Engineer: The target is a DUF1292 domain-containing protein from Paenibacillaceae: MILLVEILEASMVYSKEDGHVGKVAFAVENHKQPYEIMLFSKKGKEWSYSLNFLNEPGGEEDIEAVEELLEDDDIYDQLIEAAKSKLQKEA

The starting nanobody, numbered sequentially rather than by an antibody scheme, is: EVQLVESGGGLVQPGGSLTLSCAASGSLSDFIFPAWYRQAPGKKRELVAGIVSESYKDYADSVKGRFTISRDNAKNSVYLQMNSLRAEDTAVYYCAVLRPGERGSDHWGQGTLVTVSS

Backbone model:
């Protein structure tokens, strides 16, 4: 329950072909610009991600710092659950 | 292990077109979210386009309507069709893929240079 990360926007879609595809825009405490993480999981159990700056590219060290934060399961799961809470399924 | 090789870059005038290709040495169907990134001089890499399937493609706002990403798993290739090129599109373009279930960064190619100049 550390408030290092602030969720700005979240979404997720699911289809049989693509599995789960999520996006979360978030801010990190003491960082100057926000980030966007894309989240991928076929069955919702194992997740892969692509981490980028949300808008303007920043420093590589900022991306690396956030990747280190995502090794914390509480932070990683917070982002995953934010996206899952917005899930819209396609029939 | 997969290796990615980009090609198709070059010098082109504003308003021109180029097609970038990314050839994978392994099976592209084993990877998710093939994507193109670019890095302009003095800037960090940014996502340009990514594809999960024909029904799910993601584009940077700056390239929407001008660039189209596609993949051909039978040819182990990812493509970026770039139309209506502008000077601000000048960058080294990189192909990247994600491994399923991995936390963290994935494989990148060595890049191909696109220069848009009159």
């Amino acid at each position: 329950m550390i408030l290092l990360v602030e969720i700005l926007e979240a979404s997720m879609v699911y289809s049989k072909e693509d599995g789960h595809v999520g996006k979360v825009a978030f801010a990190v405490e003491n960082h100057k610009q926000p980030y966007e993480i894309m989240l991928f999981s076929k069955k919702g159990k194992e997740w892969s991600y692509s981490l980028n700056f949300l808008n303007e590219p920043g420093g590589e060290e900022d991306i690396e710092a956030v990747e280190e934060l995502l090794e914390d399961d509480d932070i990683y799961d917070q982002l995953i659950e934010a996206a899952k809470s917005k899930l819209q399924k396609e029939a | 292990e997969v290796q990615l090789v980009e090609s198709g870059g070059g010098l082109v005038q504003p308003g021109g077109s180029l097609t970038l290709s990314c050839a994978a040495s392994g099976s592209l169907s084993d990877f998710i979210f093939p994507a193109w990134y670019r890095q302009a001089p003095g800037k960090k890499r940014e996502l340009v386009a990514g594809i999960v399937s024909e029904s799910y493609k993601d584009y940077a706002d700056s390239v929407k309507g001008r660039f189209t990403i596609s993949r051909d798993n039978a040819k182990n290739s990812v493509y970026l069709q770039m139309n209506s090129l502008r000077a601000e599109d000048t960058a080294v373009y990189y192909c990247a893929v994600l491994r399923p279930g991995e936390r963290g960064s994935d494989h990148w190619g060595q890049g191909t240079l696109v220069t848009v100049s009159s």

Where does it sit?

Analyst: Across the target's strands. Binder I32 and F33 in CDR1, V52 and Y56 in CDR2, and L98 in CDR3 cover a hydrophobic patch of target V13, V21, M38 and F40. CDR3 also follows target S48 and Y49 toward helical residues, and the framework adds contacts. These structures and all the outcomes are computed, with no binding measured.

Engineer: What does S53R+P100L do?

Analyst: It is predicted to diminish binding. Binder S53 rests against target E17 and hydrogen bonds to D18. Arginine forms a salt bridge with D18 but gives up E17, so a complementary charge may not replace a compact fit. In CDR3, leucine only grazes target S48, as proline does.

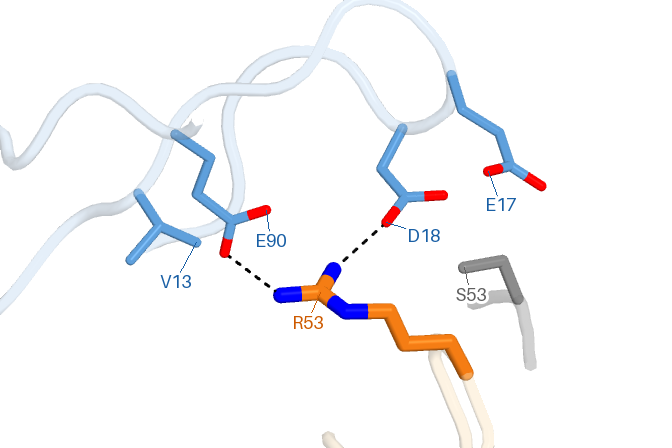
S53R near target E17 and D18, with the old side chain gray, the new one orange and target residues blue. In every panel, a dashed line is a polar contact in that particular model; only those that persist from model to model count as bonds in the text.

Engineer: And E102S+S105A, in CDR3?

Analyst: Predicted binding is about unchanged, so the starting design remains the incumbent. Position 102 bonds to target S48 through its backbone, which serine can do as well as glutamate. Neither residue at 105 makes steady contact.

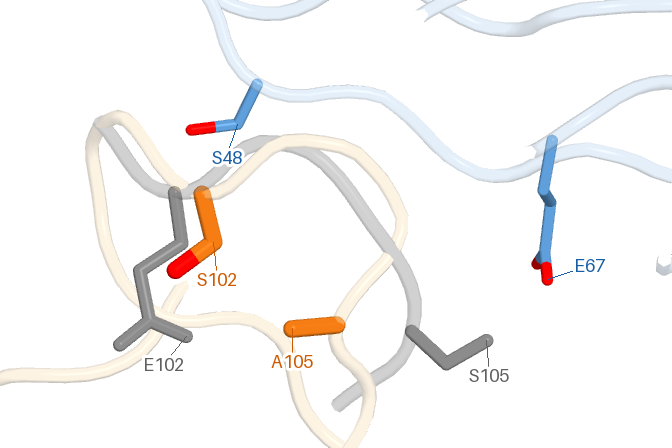
E102S+S105A with target S48 and E67.

Engineer: How does F33L+S53K fare?

Analyst: It is far less likely to bind, by the model, and cannot be placed reliably. The incumbent's F33 lies against target M38, F40 and S50, a surface leucine may cover poorly. But the serine that bonds to target D18 also goes, so either mutation could be responsible.

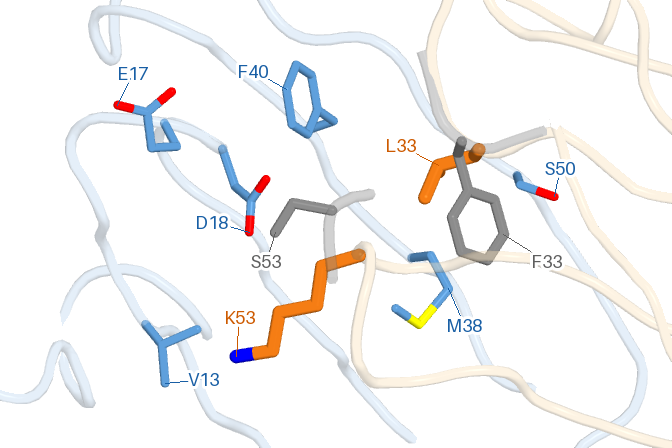
F33L+S53K with target E17, D18, M38, F40 and S50.

Engineer: What about S53H+Y56L, both in CDR2?

Analyst: That variant is predicted to bind worse. Histidine keeps the hydrogen bond to target D18. However, where Y56 spans target V13, V21 and M38, leucine reaches only V21, and binder V52 loses target V21 and F40. Thinner hydrophobic coverage is a plausible cause.

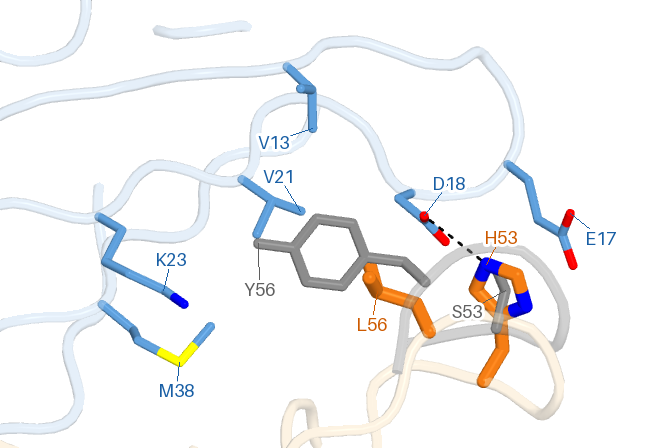
S53H+Y56L with target V13, D18, V21 and M38.

Engineer: What happens with D58E+R103G?

Analyst: It is predicted to be tolerated, without displacing the incumbent. In CDR2, E58 keeps the salt bridge to target K23 and adds packing against K23 and M38. Binder R103 lies against target Y49 and Y76, bonds to the L70 and E71 backbone, and pairs with D73. Glycine merely brushes Y49, and binder E102 loses its bond to target S48. Either the arginine matters less than its contacts suggest, or E58 compensates.

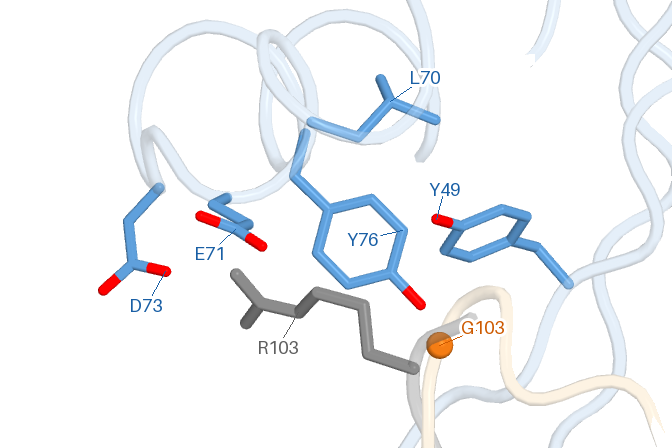
R103G with target Y49, L70, E71, D73 and Y76.

Engineer: And V52N+G104M?

Analyst: The pair is computed to be unfavorable. Binder V52 touches target D18, V21 and F40, whereas asparagine hydrogen bonds to D18 and leaves the hydrophobic residues. In CDR3, M104 meets target E67, replacing glycine's faint contact with Y49. A polar group may suit position 52 poorly, though losing glycine's flexibility could also matter.

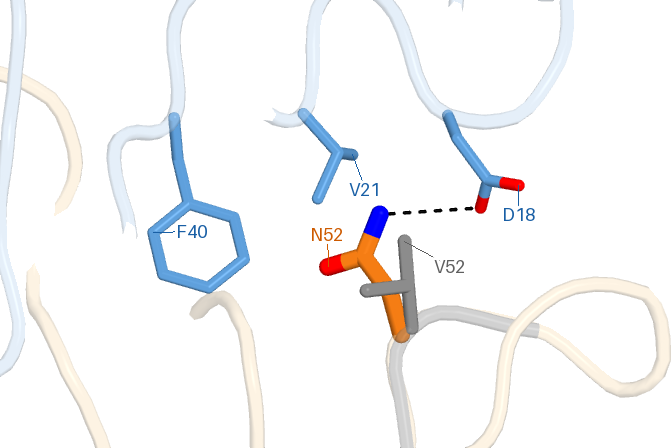
V52N beside target D18, V21 and F40.

Engineer: What comes of V52G+Y56N?

Analyst: It is predicted to be severely damaging, and no dependable complex emerges. Glycine removes the valine side chain, and asparagine replaces a broad ring with a small polar group. Together they probably strip away CDR2's cover of target V13, V21, M38 and F40.

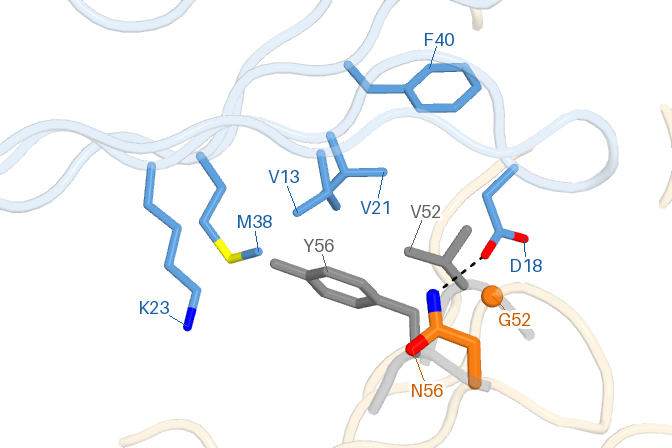
V52G+Y56N with target V13, V21, M38 and F40.

Engineer: How about V52K+R103W?

Analyst: This variant is predicted to bind far worse, with no trustworthy pose to read contacts from. Lysine would bring a long, charged side chain to target V21 and F40, while tryptophan cannot keep arginine's salt bridge to target D73. This pair alone cannot separate those effects.

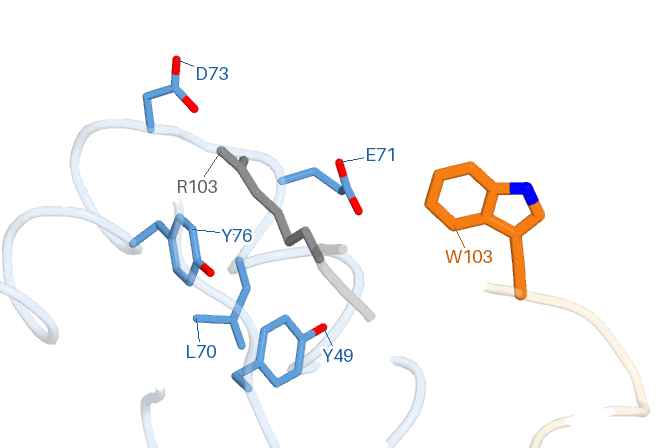
R103W, laid onto the incumbent's pose, near target Y49, D73 and Y76.

Engineer: And with arginine at 52, in V52R+R103W?

Analyst: Again the result is computed to be strongly unfavorable, and the placement is uncertain. Arginine could in principle pair with target D18, but its length and charge probably fit badly where valine meets hydrophobic surface. R103W still confounds the reading.

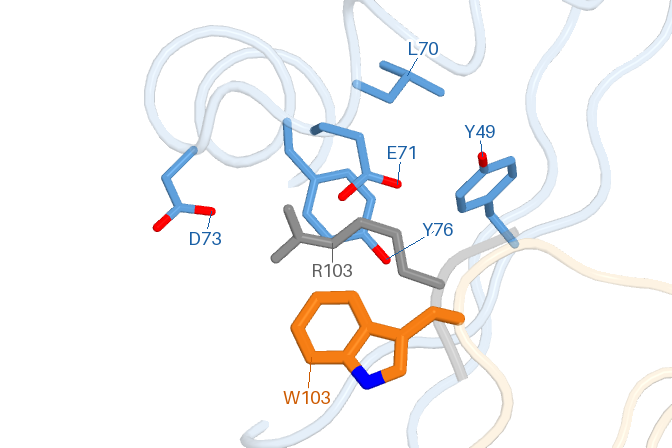
R103W from this variant, superimposed on the incumbent's pose, with target Y49, D73 and Y76.

Engineer: What does R99P+R103Y do in CDR3?

Analyst: It is predicted to diminish binding. Proline, which lacks an amide hydrogen, loses R99's backbone bond to target S48. Tyrosine retains only target Y49 among R103's partners. The bonds from binder Y37 to target S50 and binder E102 to target S48 also vanish, suggesting a wider shift that cannot be assigned to either mutation.

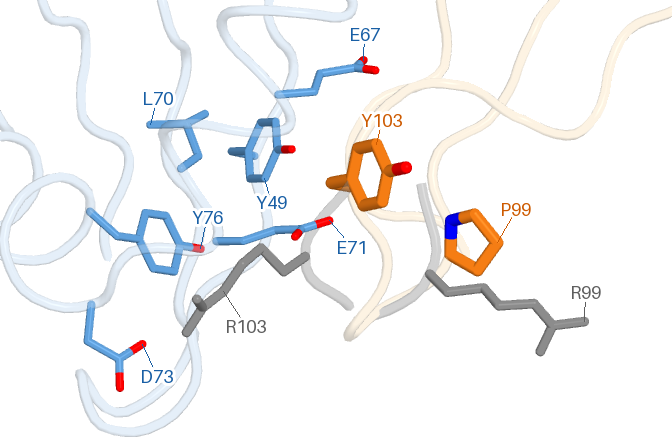
R99P+R103Y with target Y49, E67, D73 and Y76.

Engineer: And F33V+G104Y?

Analyst: Binding is much less likely, by the model, which settles on no reliable arrangement. Valine is probably too short to replace the F33 ring against target M38, F40 and S50. Tyrosine at 104 could also crowd the loop near target Y49.

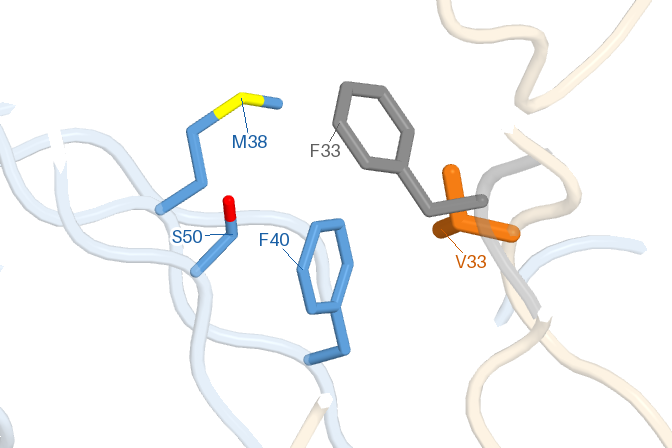
F33V facing target M38, F40 and S50.

Engineer: Where does P100H+R103W land?

Analyst: About level in predicted binding, so the incumbent stays. H100 trades a glancing contact with target S48 for packing against K42, while W103 loses arginine's network and only skims target Y76. Binder Y37 gains a bond to target N52, and binder R99 loses its bond to S48. Since R103W is tolerated here, position 52 looks the likelier cause in the earlier tryptophan variants.

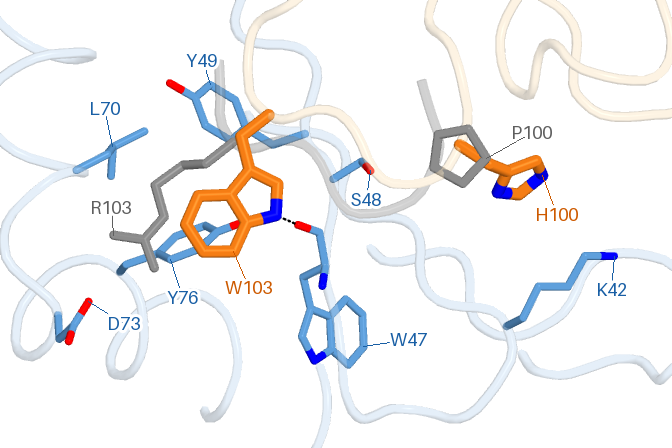
P100H+R103W with target K42, S48, Y49 and Y76.

Engineer: What about V52R+R103D?

Analyst: It is predicted to diminish binding sharply, leaving no credible pose. Arginine again replaces the valine beside target V21 and F40, and aspartate would put a negative charge near target D73. Both could contribute.

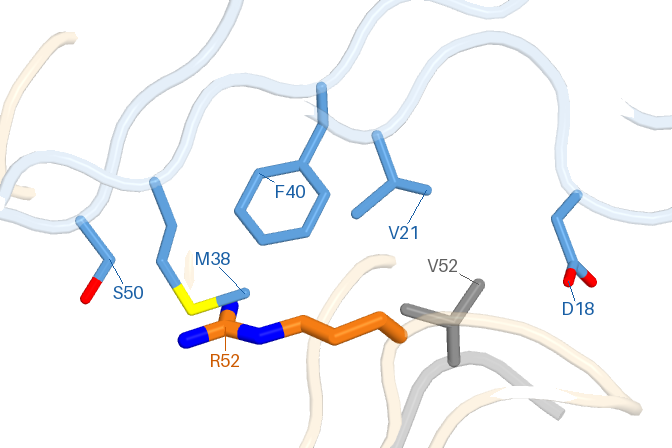
V52R, laid onto the incumbent's pose, near target D18, V21 and F40.

Engineer: How does F33Y+E102D fare?

Analyst: It is predicted to boost binding greatly and becomes the incumbent. Y33 preserves the ring's contacts with target M38, F40 and S50. D102 keeps the backbone bond to target S48 and adds a backbone-to-backbone bond with Y49. Framework Y37 moves its hydrogen bond from target S50 to N52 and packs there. Binder V52 loses target F40, while binder D58 no longer lies near the like-charged target E36. Better backbone pairing and less repulsion may explain the gain, but neither mutation can take sole credit.

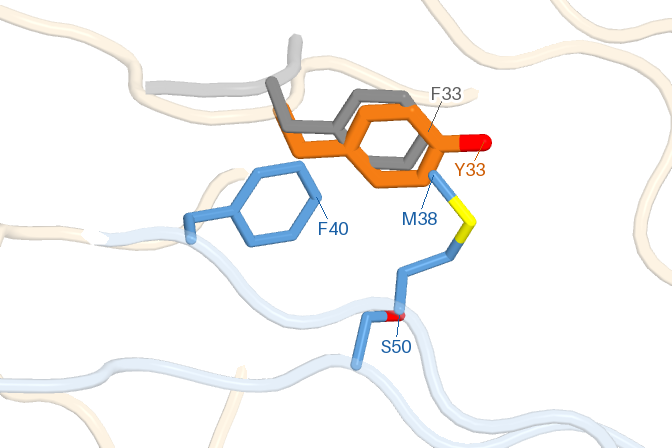
F33Y facing target M38, F40 and S50.

Engineer: On that background, what does I32V+S105I do?

Analyst: The pair is predicted to be advantageous and is carried forward. The smaller V32 still touches target F40, and I105 rests against target S50, where serine has no lasting contact. Binder V52 regains target F40, although binder R103 loses its bond to the target's L70 backbone. The added nonpolar packing plausibly outweighs that loss.

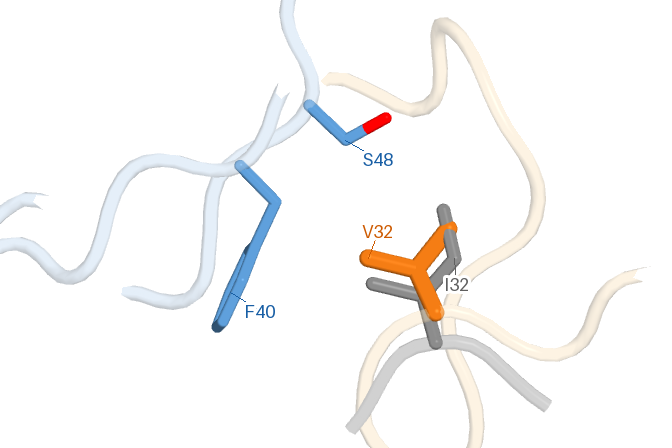
I32V with target F40 and S48.

Engineer: And P34M+R99P?

Analyst: This variant is predicted to bind better and takes over as incumbent. Position 34 in CDR1 has no stable target contact before or after, and P99 gives up the backbone bond to target S48 for a faint touch. The contacts do not explain the gain, though loop shape might. R99P also appears in an unfavorable variant, so its effect may depend on its surroundings, or its partner mutations may dominate.

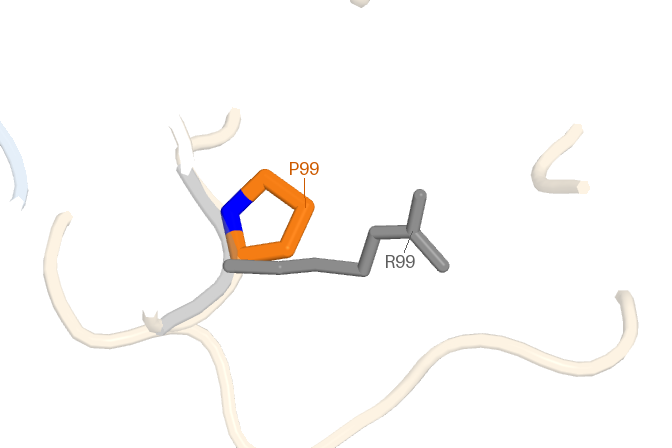
R99P, with no target residue close enough to be drawn.

Engineer: What happens with V52W+D102R?

Analyst: It is computed to be highly unfavorable, and the incumbent stands. W52 keeps target F40 but loses D18 and V21. R102 still bonds to target S48 but no longer pairs with Y49. Binder Y33, Y56 and L98 lose target M38, V13 and F40 respectively. New bonds form from binder S55 to target D18 and from binder R103 to the target's Y49 and L70 backbone, apparently without compensating. The bulky tryptophan may pry the hydrophobic surfaces apart, though its effect is not isolated.

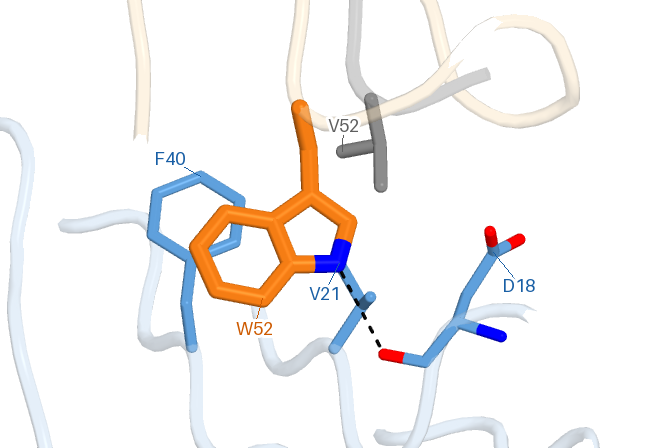
V52W beside target D18, V21 and F40.

Engineer: Which design is best overall?

Analyst: The one carrying I32V+F33Y+P34M+R99P+E102D+S105I, predicted to bind far better than the start, with a confidently modelled interface: EVQLVESGGGLVQPGGSLTLSCAASGSLSDFVYMAWYRQAPGKKRELVAGIVSESYKDYADSVKGRFTISRDNAKNSVYLQMNSLRAEDTAVYYCAVLPPGDRGIDHWGQGTLVTVSS

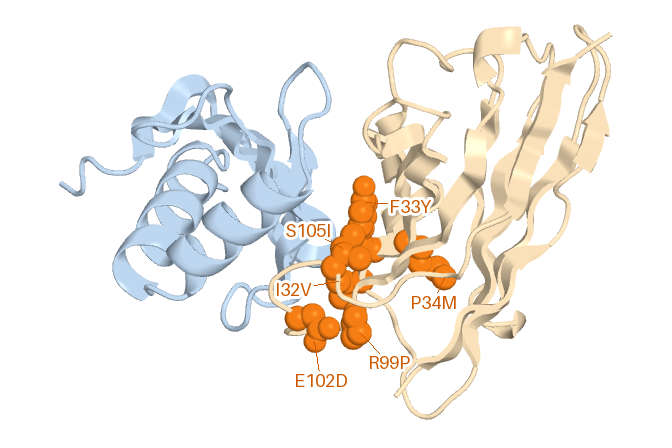
The final complex, with the target pale blue, the binder pale orange and side chains that differ from the start as orange spheres.

Engineer: What does this target want from a binder?

Analyst: The predictions favor close coverage of target V13, V21, M38 and F40, using aromatic rings at binder 33 and 56 and a compact valine at 52, supported by V32 and L98. Around that patch, they favor a small hydrogen-bonding serine at 53 for target D18, an acidic residue at 58 for target K23, and framework Y37 against target N52.

In CDR3, the favored design uses backbone bonds from G101, D102 and G104 along target S48 and Y49, with nonpolar I105 against target S50. Binder R103 pairs with target D73, yet appears replaceable in some combinations.

The predictions argue against charged, polar, bulky or absent side chains at 52, smaller nonaromatic residues at 33 or 56, and large basic residues at 53. Because every variant combines mutations, these preferences for individual positions remain inferences.